# A nanobody against a Chloroflexota universal stress protein

The starting design was a 117-residue nanobody seated across a helix, loop and strand of its target, a universal stress protein from Chloroflexota. The structures were all modelled, so every effect on binding is a prediction rather than a measurement.

Target: MFNKILVGVDGSEHALKAVRFAGELARTCNADLVIVHAYAPIPAGLGEPNLQEAISERLREADEVLQRALQEVGFTPKVVETEALEGSAADVILRVAEVRSVDLIVVGSRGLGALASLLLGSQSQEVIQRATCPVLVVR

Starting design: QLQLVESGGGLVQAGGSLRLSCTASGSSIAMGWFRQGPGKEREFVAYIKIKNGSTYYADSVKGRFTISRDNAKNTLYLQMNSLKSEDTAVYYCAAQRISSLTLYTVWGKGTRVTVSS

The two are predicted to dock like this:
């Protein structure tokens, strides 16, 4: 059914639930899986060394988020790759989905900082609105 | 360069039992078994997480197969009971590793299990 699955992660428990579900789907469908993290844009106008410090911190944090996700994905028969890119979660997810020709996007219903009363966070809503392939939202 | 050495395959009568073994030359975060029947895609059978010992099974084998591991010997086992003809397949040991933010699977060569009626 699916051949290449993308899951977006941000370090929240909602994202880890999405990772576990995406991993099970990848195993069941014998699909490739890519785990994608968006990190906050670098503030405009930073000079050295503050620019380099901001970049390094973002990448270190992204590595931690992605390593945790890889520990949670479960057993998959195919490789699980990761990507970390600068930008909003929705923009990064959609860009990677296009570049890698994914046929399913998996996201959590909410990310870090989302109000507990919301059914869907703003980034998940934007992914659903703009995606050109199926989107699976994990609650 | 993780190496996986499988053993225990063979011919067995329906209803019988067989135990597969797989010895690993190094560490992994999970180990498991997949199988490929004649003319079919490779399918998941069972896996075990190394850190906490949690086990997971395909629905088709729950209650009949048991996965386990001897940590001291770095050896994975699959106990197969109440075997059926549809269990006929090449069984592959597999281990998962993380390197450079990539999760990948190392595969054994496979061991053939044939269930006759």
């Amino acid at each position: 059914m699916f051949n290449k699955i993308l899951v977006g992660v941000d370090g929240s428990e909602h994202a880890l639930k999405a990772v576990r579900f995406a991993g099970e789907l990848a195993r069941t469908c014998n699909a490739d899986l890519v785990i994608v993290h968006a990190y906050a844009p670098i503030p405009a106008g930073l000079g050295e060394p503050n620019l380099q410090e901001a970049i390094s911190e973002r990448l270190r944090e992204a590595d931690e988020v992605l390593q945790r996700a890889l520990q949670e994905v479960g057993f998959t028969p195919k490789v699980v790759e990761t990507e970390a890119l600068e930008g909003s979660a929705a923009d990064v997810i959609l860009r990677v989905a296009e570049v890698r020709s994914v046929d399913l996007i998996v996201v959590g219903s909410r990310g870090l900082g989302a109000l507990a009363s919301l059914l869907l966070g703003s980034q998940s809503q934007e992914v659903i609105q703009r995606a050109t392939c199926p989107v699976l939202v994990v609650r | 360069q993780l190496q996986l050495v499988e053993s225990g395959g063979g011919l067995v009568q329906a209803g019988g039992s067989l135990r597969l073994s797989c010895t690993a030359s190094g560490s992994s975060i999970a180990m498991g078994w997949f199988r490929q029947g004649p003319g079919k895609e490779r399918e998941f059978v069972a896996y075990i997480k190394i850190k906490n010992g949690s086990t997971y099974y395909a629905d088709s084998v729950k209650g009949r197969f048991t996965i386990s591991r001897d940590n001291a010997k770095n050896t994975l086992y699959l106990q197969m009971n109440s075997l059926k003809s549809e269990d006929t397949a090449v069984y592959y040991c597999a281990a998962q590793r993380i390197s450079s933010l990539t999760l990948y699977t190392v595969w054994g060569k496979g061991t053939r299990v044939t269930v006759s009626s």

Numbering runs sequentially along each chain, not by an antibody scheme. Target Phe75, in the loop, lay against binder Ala30, Phe34, Tyr47, Ala94, Gln96 and Thr105. Binder Ile98 and Leu101 covered the preceding helix, while the backbone of binder Leu103 paired with that of target Val80 in the strand.

## The helix and its neighbouring strand

Following p.Gln96Met, p.Leu101Tyr, p.Thr102Met and p.Leu103Ile, the binder was predicted to bind far more weakly than the starting design, which remained the current lead. Met96 lacked the glutamine's hydrogen bond to the backbone of target Gly74. Tyr101 bonded to target Thr82 but gave up the leucine's packing against Asp63, Leu66 and Gln67. Met102 reached target Glu81, and Ile103 kept the strand pairing while touching target Leu70. Uncovering the helix may have hurt, though no edit was isolated.

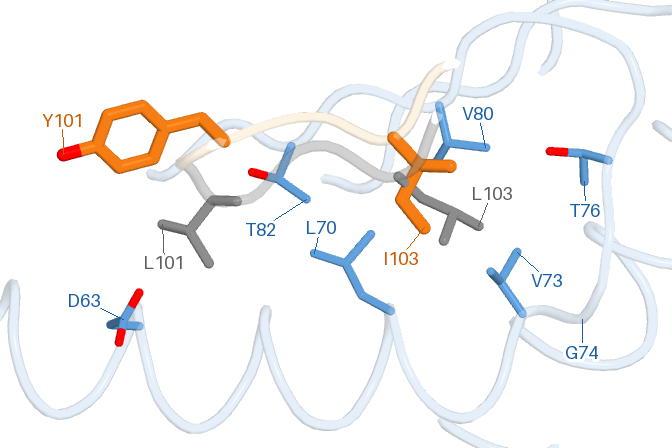
Edits p.Leu101Tyr and p.Leu103Ile are shown with old side chains gray, new ones orange, and target residues including Asp63, Leu70, Val80 and Thr82 blue. Each close-up shows one of several predicted models, with close polar atoms joined by dashes; a bond that most other predictions lack is treated as absent in the text.

In silico, p.Ile29Leu, p.Gln96Ala and p.Leu101Arg together raised affinity, and this variant became the current lead. Arg101 traded some helix packing for a salt bridge with target Asp63. Leu29 settled against target Gly74, where isoleucine had only grazed the helix, and Ala96 stayed on target Phe75. The glutamine's hydrogen bond had gone here too, so it was apparently dispensable.

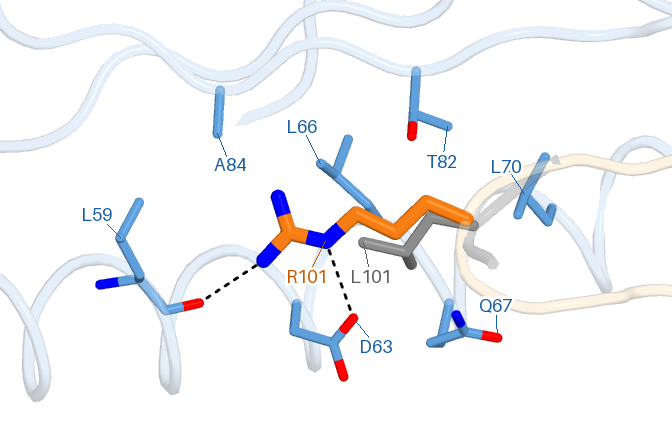
Edit p.Leu101Arg is shown with target Asp63, Leu66, Gln67 and Thr82.

The reversion p.Arg101Leu was predicted to be affinity-lowering, so arginine stayed. Leucine recovered its contacts with target Leu66 and Gln67 but could not pair with the Asp63 carboxylate. In this background the charge pair seemed worth more than the packing, although some contacts with the target loop also slipped.

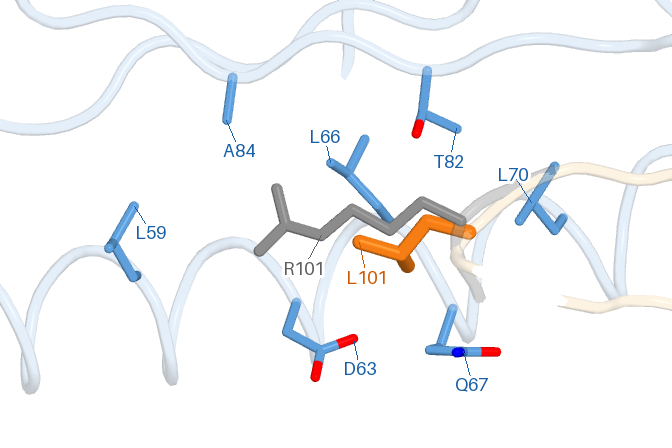
Edit p.Arg101Leu is shown beside target Asp63, Leu66, Gln67 and Leu70.

## Around target Phe75 and Asp63

Relative to the current lead, p.Leu29Tyr, p.Tyr47Glu, p.Ala94Lys and p.Ile98Ser made a far poorer predicted binder. No reliable pose emerged, leaving only the old contacts to reason from. Binder Tyr47 and Ala94 had both touched target Phe75, and charged replacements would plausibly suit that ring badly. Serine also removed most of the side chain that had covered target Leu70 and Gln71.

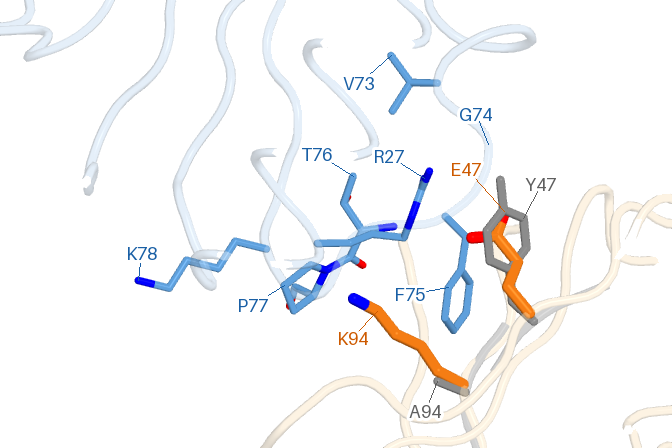
Edits p.Tyr47Glu and p.Ala94Lys are laid onto the earlier design's pose, near target Arg27, Phe75 and Pro77.

The variant with p.Leu29Glu, p.Arg101Asn and p.Thr105Phe performed far worse than the current lead in the modelling, and could not be placed with confidence. Asparagine cannot form the salt bridge to target Asp63, and glutamate put a charge where leucine had met target Gly74. Phenylalanine added considerable bulk where threonine had bonded to target Thr76. Any of these could have contributed.

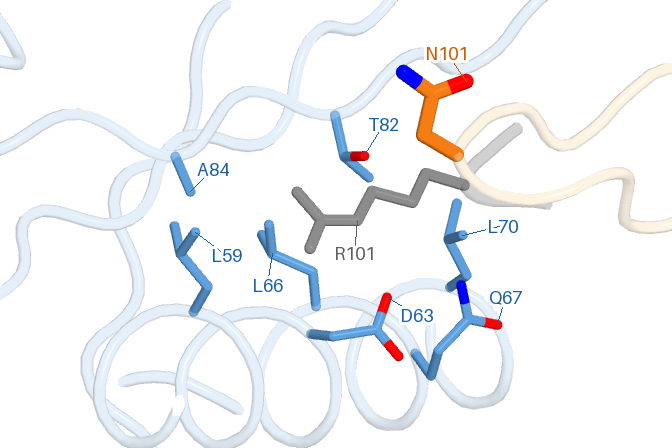
Edit p.Arg101Asn is shown with target Asp63, Gln67 and Thr82.

What p.Leu29Gln, p.Ala30Val, p.Ala94Arg and p.Arg101Lys produced was far weaker predicted binding, again without a trustworthy pose. Lysine preserved the positive charge at binder position 101, so my suspicion fell on the replaced alanines. Both had sat against target Phe75, where larger side chains, especially arginine, might crowd the ring out.

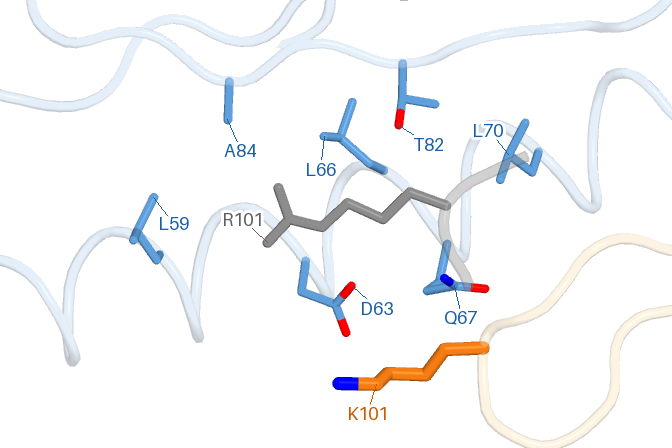
Edit p.Arg101Lys is laid onto the earlier design's pose, beside target Asp63, Leu66 and Thr82.

Following p.Ala96Pro alone, the binder was expected to bind far more weakly. Proline still touched target Phe75, but binder Phe44 lost that ring, and binder Leu29 and Leu103 left target Gly74. New contacts formed elsewhere, so the contacts hardly explained a drop this large. Proline's restricted backbone and missing amide hydrogen may have distorted the base of the nanobody's third binding loop.

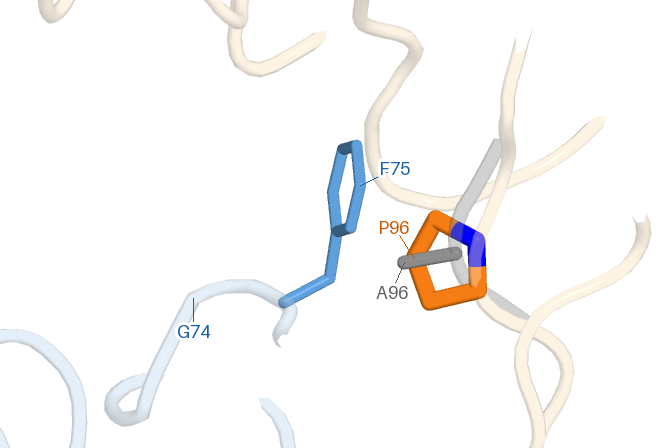
Edit p.Ala96Pro is shown next to target Gly74 and Phe75.

## The strand edge at target Val80

In silico, p.Ala30Ile, p.Tyr47Trp, p.Leu103Met and p.Thr105Ser lowered affinity sharply. Ile30 and Trp47 both lay against target Gly74 and Phe75, and Ser105 bonded to the backbone of target Pro77 instead of Thr76. Met103 kept the pairing with target Val80 but lost Leu70 and Gly74. Added bulk around the loop may have shifted the fit, and a new salt bridge from binder Lys49 to target Glu72 did not compensate.

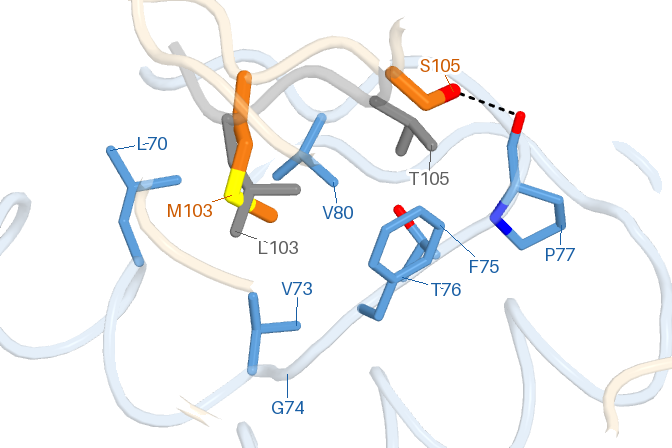
Edits p.Leu103Met and p.Thr105Ser are shown with target Leu70, Phe75, Pro77 and Val80.

Variant p.Leu103Trp was computed to be strongly affinity-lowering. Leucine had nestled among target Leu70, Gly74 and Val80, whereas the tryptophan variant found no dependable pose. Presumably the large indole could not be accommodated with the binder's neighbouring residues as they stood.

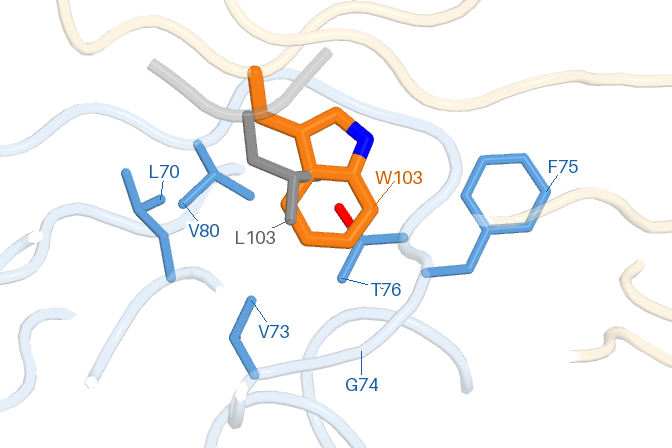
Edit p.Leu103Trp is shown among target Leu70, Val73, Gly74 and Val80.

Relative to the current lead, p.Thr102Ile made a roughly equivalent binder in the prediction and was not kept. Both side chains merely brushed target Leu70, Val79 and Val80, so the extra hydrophobic surface probably had little to bury against.

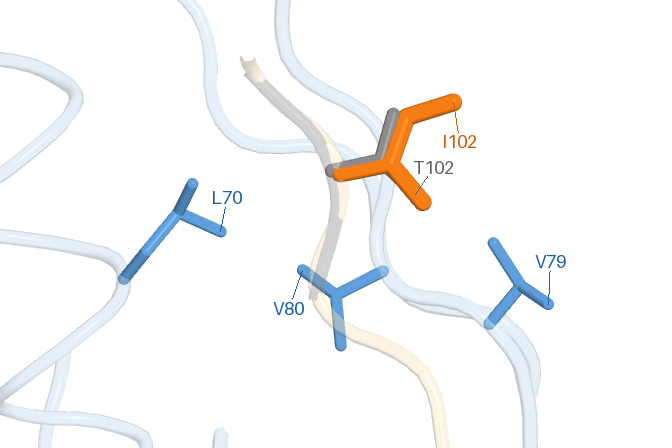
Edit p.Thr102Ile is shown near target Leu70, Val79 and Val80.

The p.Thr102Met variant performed about on par with the current lead in the modelling and was also set aside. The longer side chain did reach target Val79 and Glu81, but those contacts apparently added little.

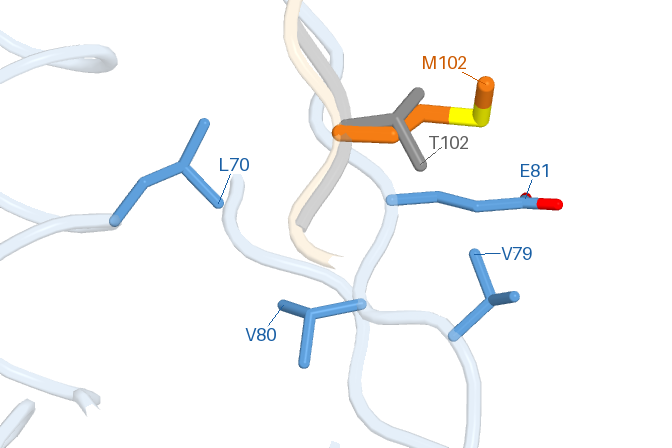
Edit p.Thr102Met is shown near target Val79, Val80 and Glu81.

## The end of the helix and the adjoining loop

What p.Leu29Arg, p.Ala30Gly, p.Ala96Ser and p.Ile98Glu produced was much weaker computed binding. Arg29 hydrogen-bonded to the backbone of target Leu70, and Glu98 to target Gln67, replacing packing on Gly74, Leu70 and Gln71. Ser96 still met target Phe75, but Gly30 scarcely reached it. Polar bonds, which compete with water, were probably poor payment for the lost nonpolar contact.

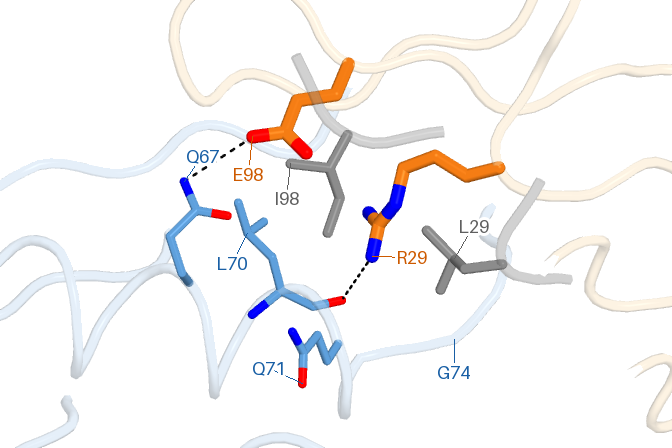
Edits p.Ile98Glu and p.Leu29Arg are shown with target Gln67, Leu70, Gln71 and Gly74.

Following p.Thr105Leu, the binder was predicted to bind more strongly, and it became the current lead. Threonine's hydrogen bond to the backbone of target Thr76 gave way to leucine packing against both Phe75 and Thr76. Binder Leu29 and Ala96 eased off the loop, yet this single edit still paid, suggesting that aliphatic cover here was worth more than the hydroxyl.

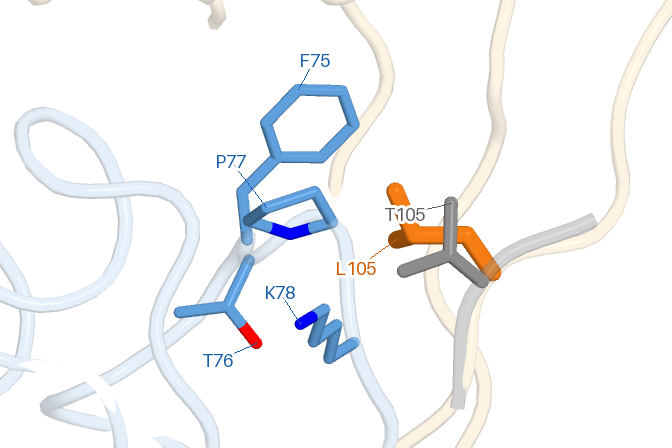
Edit p.Thr105Leu is shown beside target Phe75, Thr76, Pro77 and Lys78.

## The groove between helix and strand

In silico, p.Ile98Arg, p.Thr102Ile and p.Leu103Gln greatly lowered affinity. Arg98 stayed on target Leu70 and added a hydrogen bond to Gln67. Gln103 kept the strand pairing and bonded to the backbone of target Gly74, but lost the leucine's packing. Since p.Thr102Ile had been about neutral earlier, the polar replacements were the likelier cause.

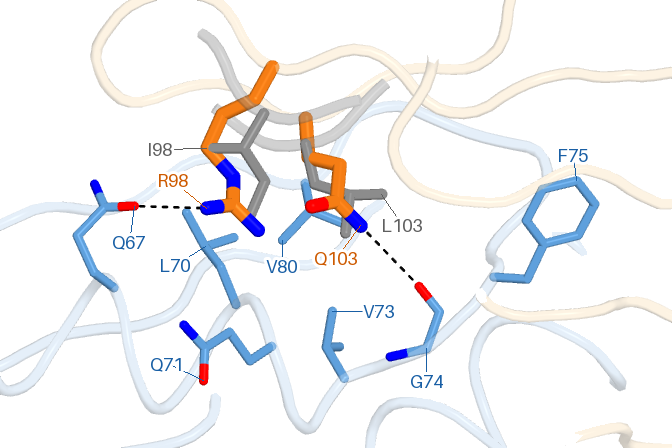
Edits p.Leu103Gln and p.Ile98Arg are shown with target Gln67, Leu70, Gly74 and Val80.

The variant combining p.Lys49His, p.Arg101Ile and p.Leu103Trp was predicted to be strongly affinity-lowering, and its placement was uncertain. Binder Lys49 had only skimmed target Gln71 and Glu72, so the other edits looked more consequential. Isoleucine removed the charge that paired with target Asp63, and its branching close to the backbone may have sat poorly alongside the indole.

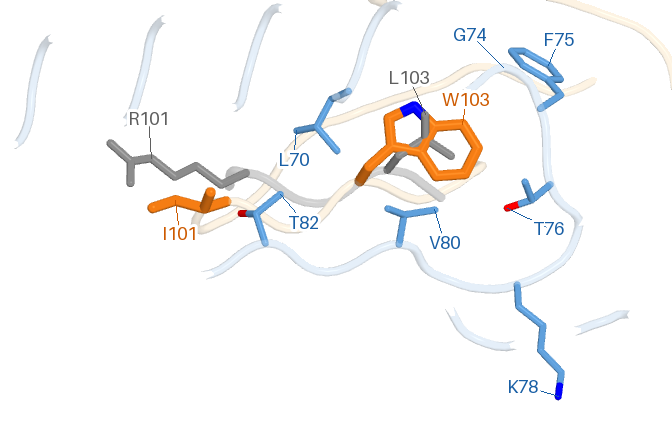
Edits p.Leu103Trp and p.Arg101Ile are shown with target Leu70, Phe75, Val80 and Thr82.

Relative to the current lead, p.Asn52Asp, p.Arg101Leu, p.Thr102Val and p.Leu103Trp made a better predicted binder, and all were kept. Trp103 retained the strand pairing and spread across target Leu70, Val73, Gly74, Phe75, Thr76 and Val80. Leu101 exchanged the salt bridge for packing along target Asp63, Leu66, Gln67 and Leu70. Val102 hardly touched the target, and binder position 52 had no persistent contact before or after.

Both p.Arg101Leu and p.Leu103Trp had lost ground singly on an earlier lead. Together they may have formed a continuous nonpolar surface over target Leu70, though the accompanying edits and binder Leu105 could also have mattered.

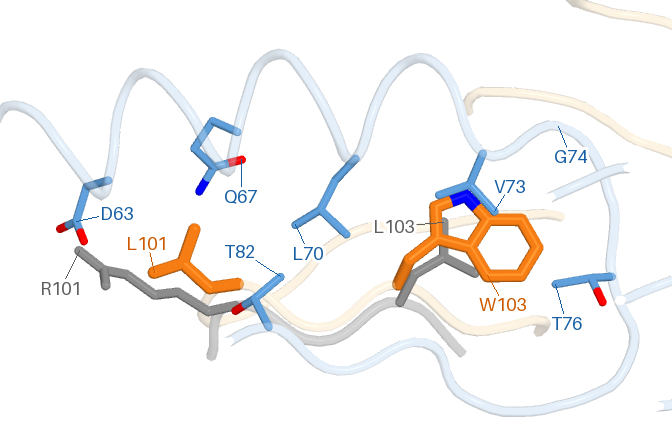
Edits p.Leu103Trp and p.Arg101Leu are shown with target Asp63, Gln67, Leu70 and Val73.

## The whole interface

That variant was the best overall, with a confidently modelled interface and far better predicted binding than the start. It carried p.Ile29Leu, p.Asn52Asp, p.Gln96Ala, p.Thr102Val, p.Leu103Trp and p.Thr105Leu, with position 101 back at leucine.

Final design: QLQLVESGGGLVQAGGSLRLSCTASGSSLAMGWFRQGPGKEREFVAYIKIKDGSTYYADSVKGRFTISRDNAKNTLYLQMNSLKSEDTAVYYCAAARISSLVWYLVWGKGTRVTVSS

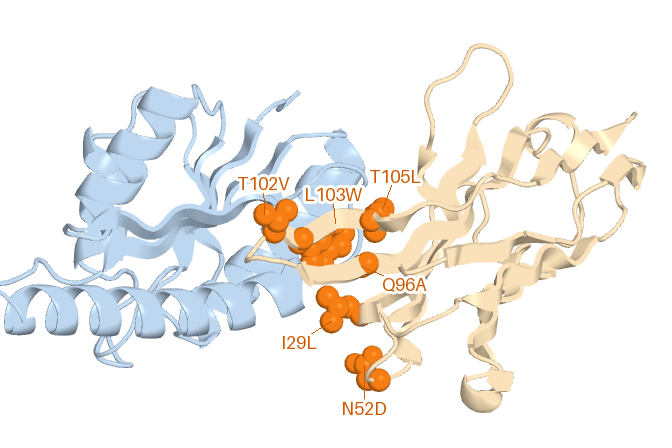
The final complex is shown with the target pale blue, the binder pale orange and side chains that differ from the start as orange spheres.

The predictions favoured a nonpolar cradle for target Phe75 and Pro77: alanines at binder positions 30, 94 and 96, aromatics at 34, 44, 47 and 107, and leucine at 105. They also favoured covering the helix with binder Ile98 and a hydrophobic residue at 103, whose backbone paired with target Val80. Arginine at binder position 101 suited Leu103, whereas Trp103 succeeded only in the combination that included Leu101. Binder position 102 tolerated change.

The predictions argued against proline at binder position 96 and, less certainly because those edits came in groups, against charge or added bulk at 30, 47 and 94 and polar side chains at 29, 98 and 103.